Substitutions in a minibinder against an MGMT family protein

The target was an MGMT family protein from Gammaproteobacteria, possibly a single domain of it: MDKPQKIISVVKLIPKGSVASYGQVADLAGLPRRARLVGKVLREADDSSLPWHRVLRANGTIAFEAQSEQGQHQTARLNQEGIVVVSNKVDLKKYQWQPSLTEILLQLNY

The starting minibinder had this sequence: MSIEELFQELLRYLEEMRKILAEGDESDLKAGWPDENYTEPSDGQISPEDLRRFQAALREARALLLEMIRRANQ

Here is the predicted structure of the unmutated complex.
């Protein structure tokens, strides 16, 4: 499976109500230190069902400016899932995805 | 190997992965979305050897977990 497909597979597994960082997605995709590649893949993906809104910066910040169209859209989708966004930031201690060993090792195809 | 021995070997592979990750948990995406000028050299760096070791450990950990599940179902 090529690098974009590995990244997309990880993002599809992020549960509703949880978030992951770009670096966390890269790590789980078997591509450590490739967080910027994750952003590129998600921006270029042509899949309207992909939950890219659940992917944030490592400090919990939404990567788009808060007043931008895409930043407001992402905030709205997160709020609809019960994820609180304050000042363009999500509390990762509360909402960060903590996949189980079986989720990491058995559901991801390497 | 016993199931306990399989589990301990699984933990060893997970620890190897953790050590590799501990050296590079920062992301350039802290500054924002990559623009159209993104290049791979501007992303994080990992040696080809460390990448190979990480991906092999991941595959071995998966294989060990599958074997543990297979034995639990016997």
């Amino acid at each position: 499976m090529d690098k974009p497909q590995k990244i997309i597979s990880v993002v599809k597994l992020i549960p509703k109500g949880s978030v992951a960082s770009y670096g966390q997605v890269a790590d789980l995709a078997g591509l450590p230190r490739r967080a910027r590649l994750v952003g590129k893949v998600l921006r270029e993906a042509d899949d309207s069902s992909l939950p890219w809104h659940r992917v944030l910066r490592a400090n919990g910040t939404i990567a788009f400016e808060a007043q931008s169209e895409q930043g407001q859209h992402q905030t709205a989708r997160l709020n609809q899932e019960g994820i609180v966004v304050v000042s363009n930031k999500v509390d990762l201690k509360k909402y960060q995805w903590q996949p189980s060993l079986t989720e990491i090792l058995l559901q991801l195809n390497y | 190997m016993s199931i306990e021995e399989l589990f301990q070997e699984l933990l060893r592979y997970l620890e190897e992965m953790r050590k590799i990750l501990a050296e590079g948990d920062e992301s350039d995406l802290k500054a924002g979305w990559p623009d159209e000028n993104y290049t791979e050299p501007s992303d994080g760096q990992i040696s080809p050897e460390d990448l190979r070791r990480f991906q092999a450990a991941l595959r071995e950990a998966r294989a060990l977990l599958l074997e543990m599940i297979r034995r639990a179902n016997q």

Every structure and binding outcome here was computed, with none measured in an experiment.

The first variant, R59→P in the binder's third helix, was predicted to bind worse. The arginine had only grazed target Y110, yet with proline the binder could not be placed reliably. Proline disrupts helical hydrogen bonding, so the cost was probably structural. The starting design remained the parent sequence.

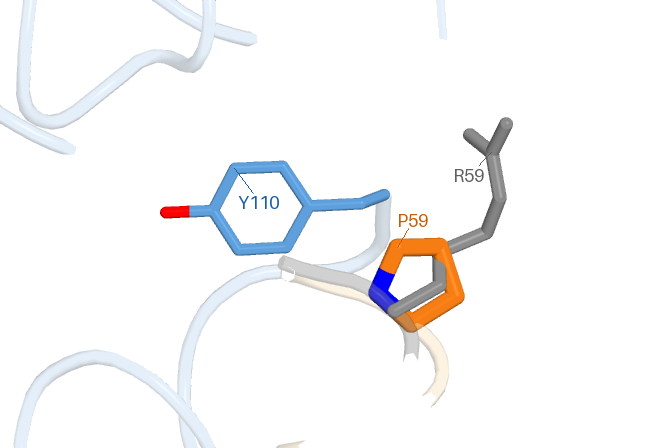
R59→P beside target Y110, with the old side chain gray, the new one orange and the target blue. The close-ups each come from a single predicted structure, whose polar contacts are dashed; a bond that most other predictions lack is treated as absent in the text.

D28→N/R62→G was predicted to be harmful. Binder D28, in the second helix, had no stable target contact, while R62 in the third lay against target L105. The variant's pose was uncertain. Glycine removes that packing and tends to weaken helices, but either substitution could have been responsible.

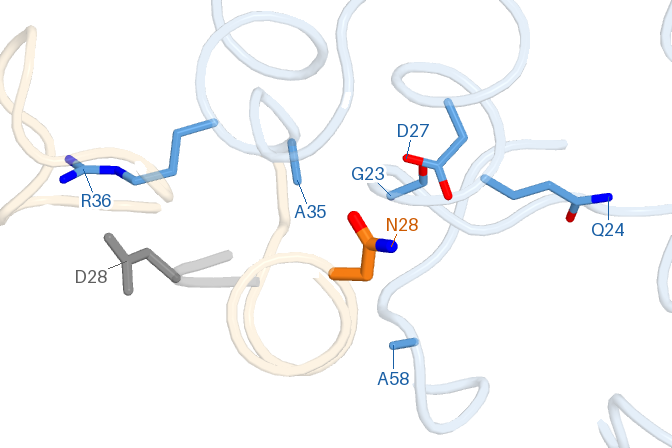
D28→N laid onto the parent pose, near target Q24, D27, R36 and A58.

A57→S, in the third helix, was predicted to be harmless. Neither residue made a lasting contact with the target, which probably explains the tolerance. Binder I69 picked up target L106 without a net benefit, and the substitution was not kept.

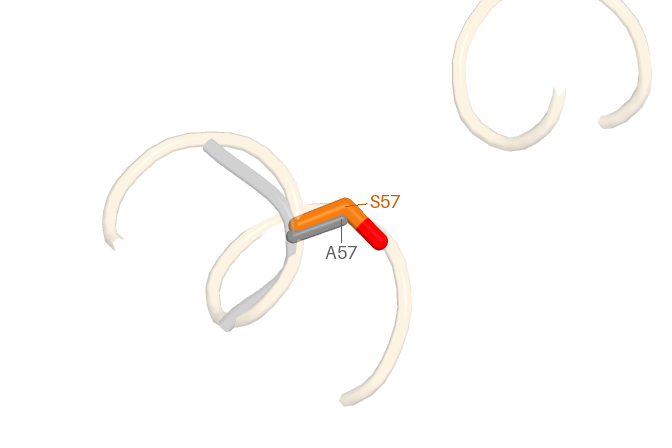
A57→S, with no target residue near enough to draw.

Predicted affinity decreased with E23→F/L66→G. The binder's loop glutamate had formed a salt bridge with target R33, and L66 in the third helix had packed against target L106. Phenylalanine cannot pair charges and glycine has no side chain to pack, so both may have contributed to the unresolved pose.

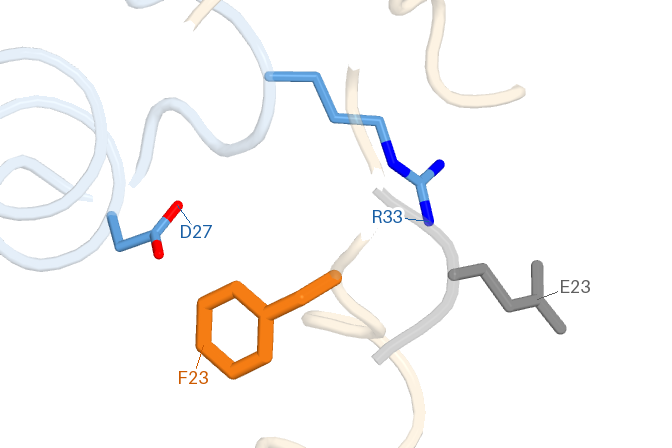
E23→F laid onto the parent pose, near target D27 and R33.

A31→W/W33→Y, in the binder's long loop, was predicted to impair binding. The backbone of A31 had hydrogen-bonded to target R57, and W33 had rested on target R43 and F64. The pose shifted, neither replacement held the target, and binder E23 lost its salt bridge. Tryptophan may have been too large for position 31, though it was never tested alone.

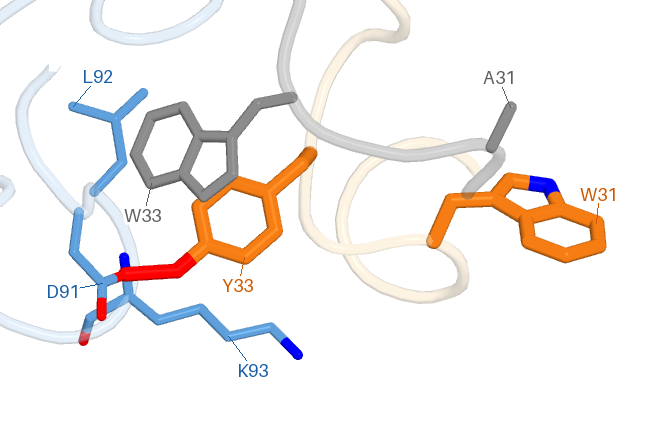
A31→W/W33→Y with the old binder laid onto the new pose, near target D91, L92 and K93.

With A31→V, predicted affinity stayed about level. Valine preserved the backbone bond to target R57 and added packing against target Y22, A35 and R36. There was evidently room for a modestly larger side chain, but no clear reward, and the parent sequence stood.

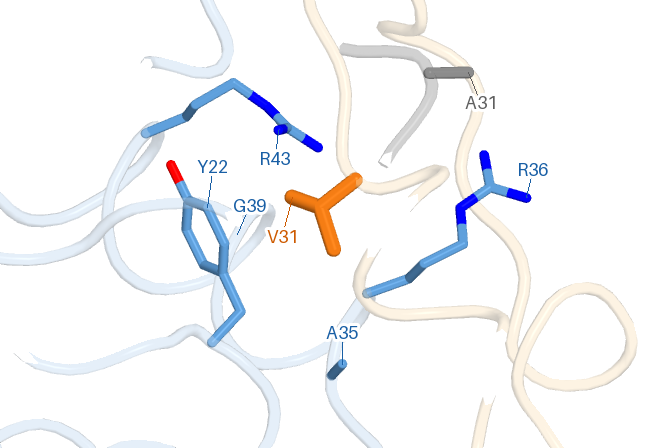
A31→V with the old binder laid onto the new pose, near target Y22, A35 and R36.

I20→M/S27→P was predicted to bind far worse. Binder I20, in the first helix, had made a backbone hydrogen bond to target R33, while S27 only brushed target A35. No dependable pose emerged. Methionine could in principle keep a backbone bond, making proline in the second helix the likelier, though unproven, cause.

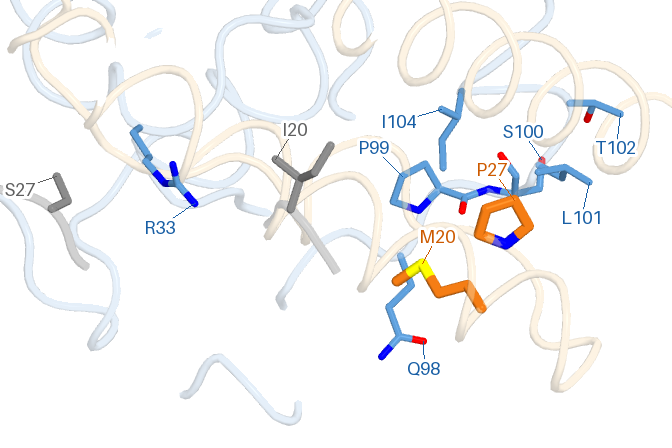
I20→M/S27→P laid onto the parent pose, near target R33, L101 and I104.

The loop pair P34→E/D43→Y was predicted to be harmful. Binder D43 had formed a salt bridge with target R34 and hydrogen bonds to the backbone of target R36 and L37. Tyrosine kept none of this, and binder S42 and G44 lost hydrogen bonds too. Unlike the barely engaged proline, E34 packed on target F64 and bonded to the backbone of target E65, but it sat near that residue's negative charge. Both the lost anchor and repulsion may have mattered.

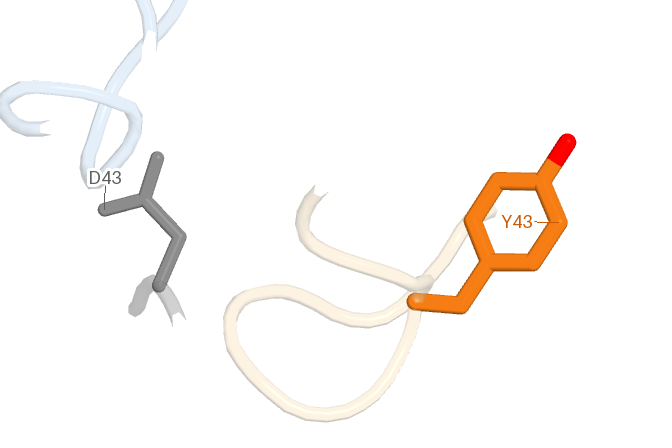
D43→Y with the old binder laid onto the new pose, and no target residue near enough to draw.

Predicted affinity also decreased for Y38→F/L65→F, which had no convincing pose. Binder Y38 had hydrogen-bonded to target R34 and packed on target R36, L37 and K40, while L65 had nestled among target L101, T102, L105 and L106. Removing the loop's hydroxyl or crowding the leucine's site could each explain the result.

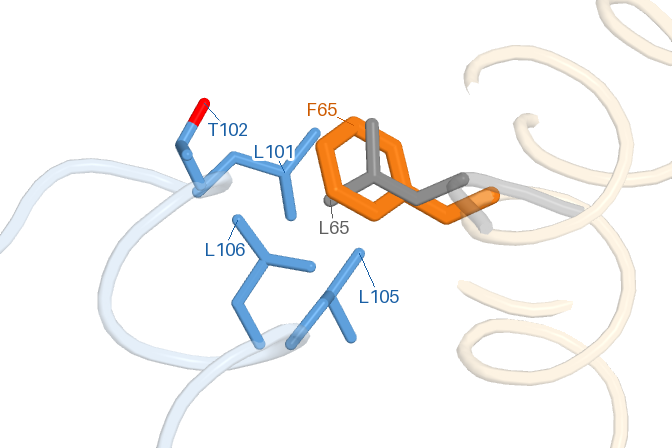
L65→F among target L101, T102, L105 and L106.

L21→K, in the first helix, was predicted to bind worse. Lysine lay against target D27 as leucine had, but formed no salt bridge. Binder D28 gained contacts with target Y22 and A58, while binder E40 stopped packing on target R34. These exchanges did not clearly account for the decline.

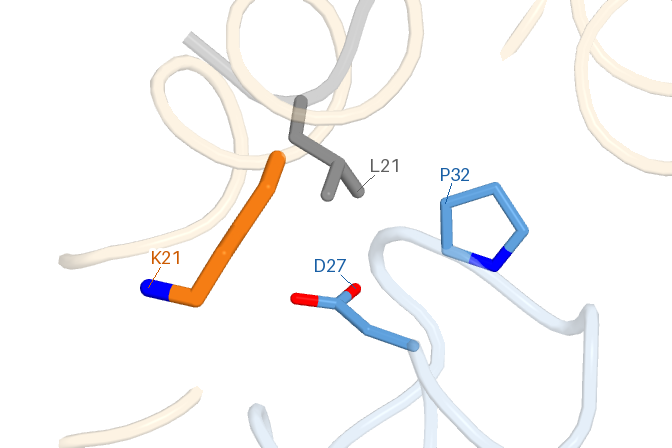
L21→K near target D27 and P32.

L10→Q, also in the first helix, was predicted to bind far better. Leucine had scarcely reached target L101 and L105, and glutamine made no persistent contact. Instead, binder F7 now packed on target L105, binder L11 met target L101, and binder R18 formed a salt bridge with target D27. Binder I20, L21 and E23 gave up earlier contacts with target R33 and D27. The benefit seemed indirect, perhaps from a reseating of the helix. This variant became the parent sequence.

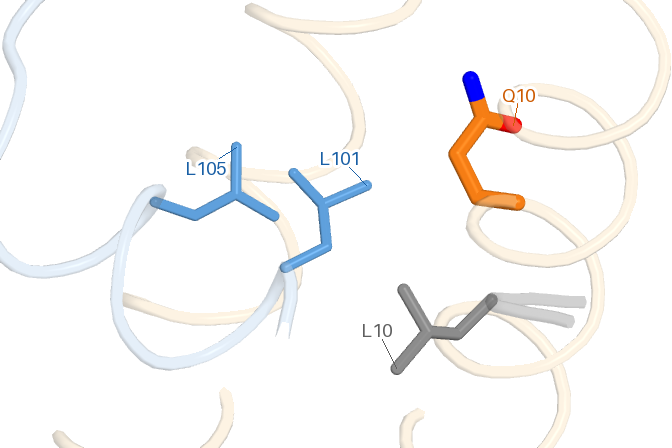
L10→Q near target L101 and L105.

K30→N/L58→R was predicted to impair binding. In the second helix, asparagine lost the lysine's faint touch on target R57. In the third, arginine kept the leucine's contact with target Y110, added target L105 and bonded to the backbone of target L108. However, the recently gained contacts of binder F7 and L11 and the R18 salt bridge disappeared, which may have outweighed the local gains.

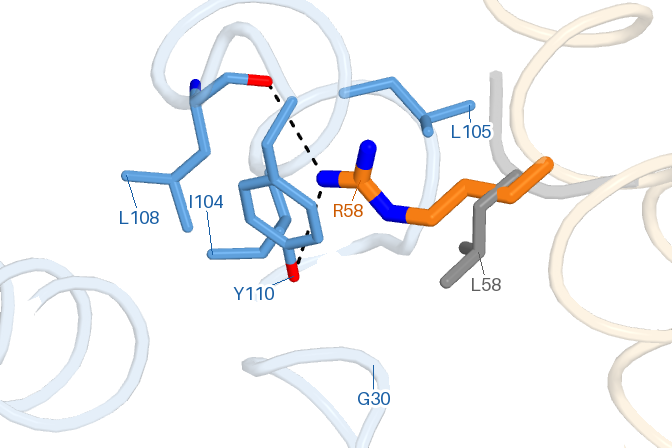
L58→R near target L105, L108 and Y110.

K30→P/Y38→F was predicted to be harmful as well. Position 30 traded a glancing contact with target R57 for one with target R36, and phenylalanine retained target R36 and K40 but lost L37. Although binder L29 and P41 gained packing, binder R18 lost its salt bridge and binder D28 its hydrogen bond to target S21. Proline may have distorted the second helix, but its effect was not isolated.

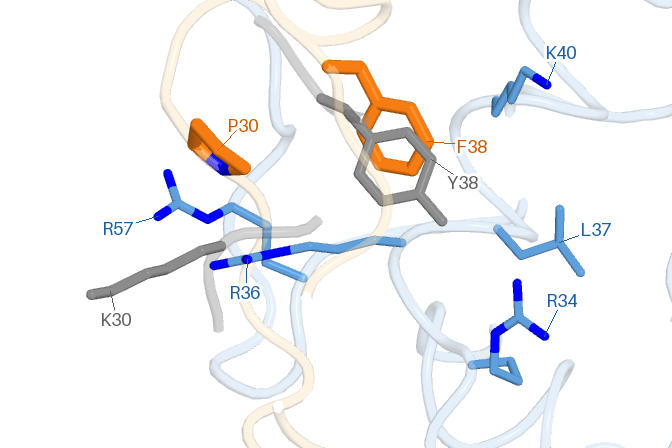
K30→P/Y38→F near target R36, L37, K40 and R57.

Predicted affinity increased with L21→W/A31→S. Tryptophan packed on target P32 and kept a backbone bond to target R33, as leucine did in the current parent sequence. Serine likewise matched alanine against target Y22, A35, R36 and R57. The gains lay elsewhere, with binder E15 reaching target L101 and binder I46 meeting target P32 and R33. Neither substitution could be credited alone, and both were carried forward.

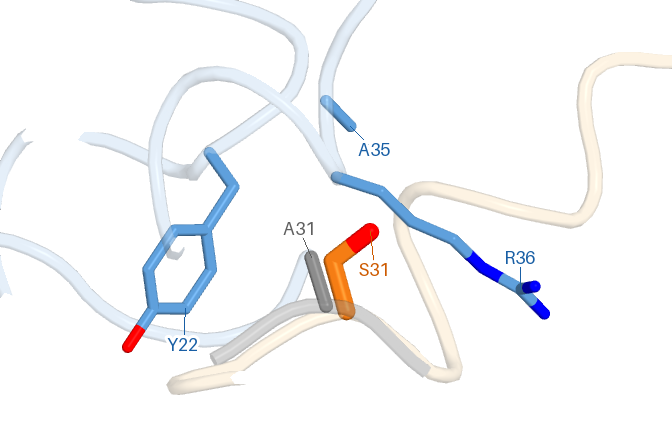
A31→S near target Y22, A35 and R36.

E23→R/L58→R was predicted to bind far worse, and its position on the target was unclear. Binder E23 had made a backbone bond to target R33, and L58 had packed on target Y110. Arginine at 23 would put like charges together, a plausible penalty, although L58→R had also appeared in an earlier unfavorable pair.

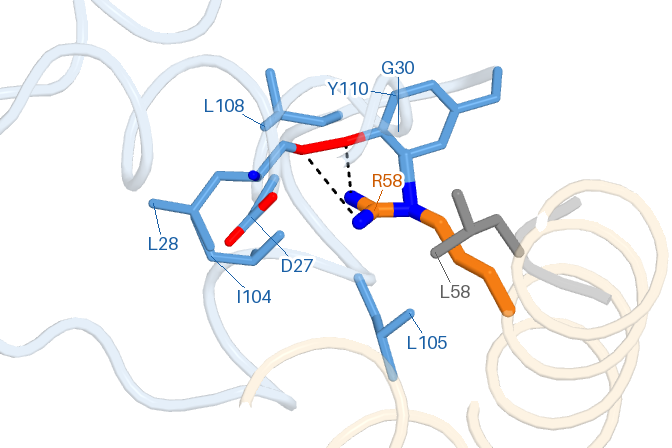
L58→R near target L105, L108 and Y110.

W33→M was predicted to be harmless. Methionine gave up the tryptophan's hydrogen bond to target Y22 and its contact with target R43, but still packed on target L42, W52 and F64. Binder P34 also reached F64. Hydrophobic packing apparently sufficed here, though the parent sequence retained tryptophan.

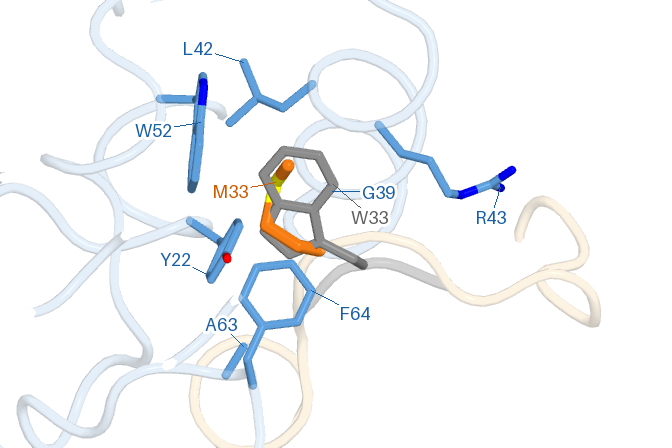
W33→M near target Y22, L42, R43, W52 and F64.

The loop substitution I46→V left predicted affinity essentially unchanged. The shorter side chain still touched target P32 and R33, suggesting that the extra carbon was dispensable. Binder S27 and Q45 gained packing while binder E23 lost its backbone bond, and isoleucine stayed.

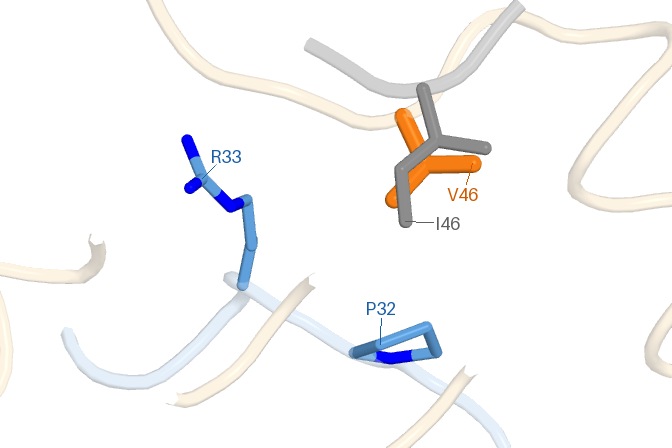
I46→V beside target P32 and R33.

S27→D/S31→A was predicted to be helpful, and both substitutions were kept. Binder D27 packed on target R36, which serine had only skimmed. An acid plausibly suits this arginine-rich surface, although no salt bridge appeared. The restored alanine kept the serine's contacts, and binder K30 gained a backbone bond to target R57. The separate contributions remained unknown.

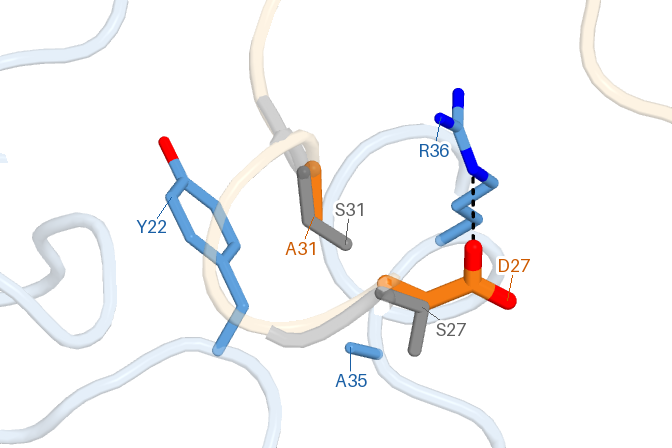
S27→D/S31→A near target Y22, A35 and R36.

That variant was the best overall, with a confidently modelled interface, and was predicted to bind far better than the starting design. It differed by L10→Q/L21→W/S27→D: MSIEELFQEQLRYLEEMRKIWAEGDEDDLKAGWPDENYTEPSDGQISPEDLRRFQAALREARALLLEMIRRANQ

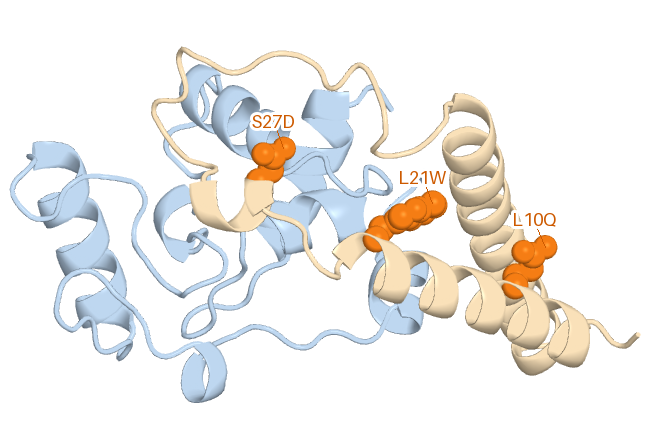
The final complex, with the target pale blue, the binder pale orange and side chains that differ from the start as orange spheres.

For this target, the predictions favored hydrophobic packing against its leucine-rich end. Binder F7, L11, L14, A61, L65 and I69 covered target L101, L105 and L106, with L58 on target Y110. Binder R62 bonded to the nearby target backbone, and binder R18 paired with target D27. Polar glutamine was preferred to leucine at binder position 10, despite making no steady contact.

Along the target's basic stretch, the predictions favored acidic and hydrogen-bonding partners. Binder D35 and E40 paired with target R36 and R34, supported by binder D27 and Y38, while binder D28 bonded around target S21. Binder W21, I46, L51 and F54 supplied nonpolar surface for target P32. Position 31 suited a small residue with its backbone bonded to target R57, and position 33 accepted tryptophan or methionine against target F64.

The predictions argued against proline or glycine in the binder's helices, new positive charges at 21, 23 or 58, and aromatic replacements at 31, 43 or 65, as well as loss of the Y38 hydroxyl. Most of those warnings came from paired substitutions, so they were less certain than the single-residue results.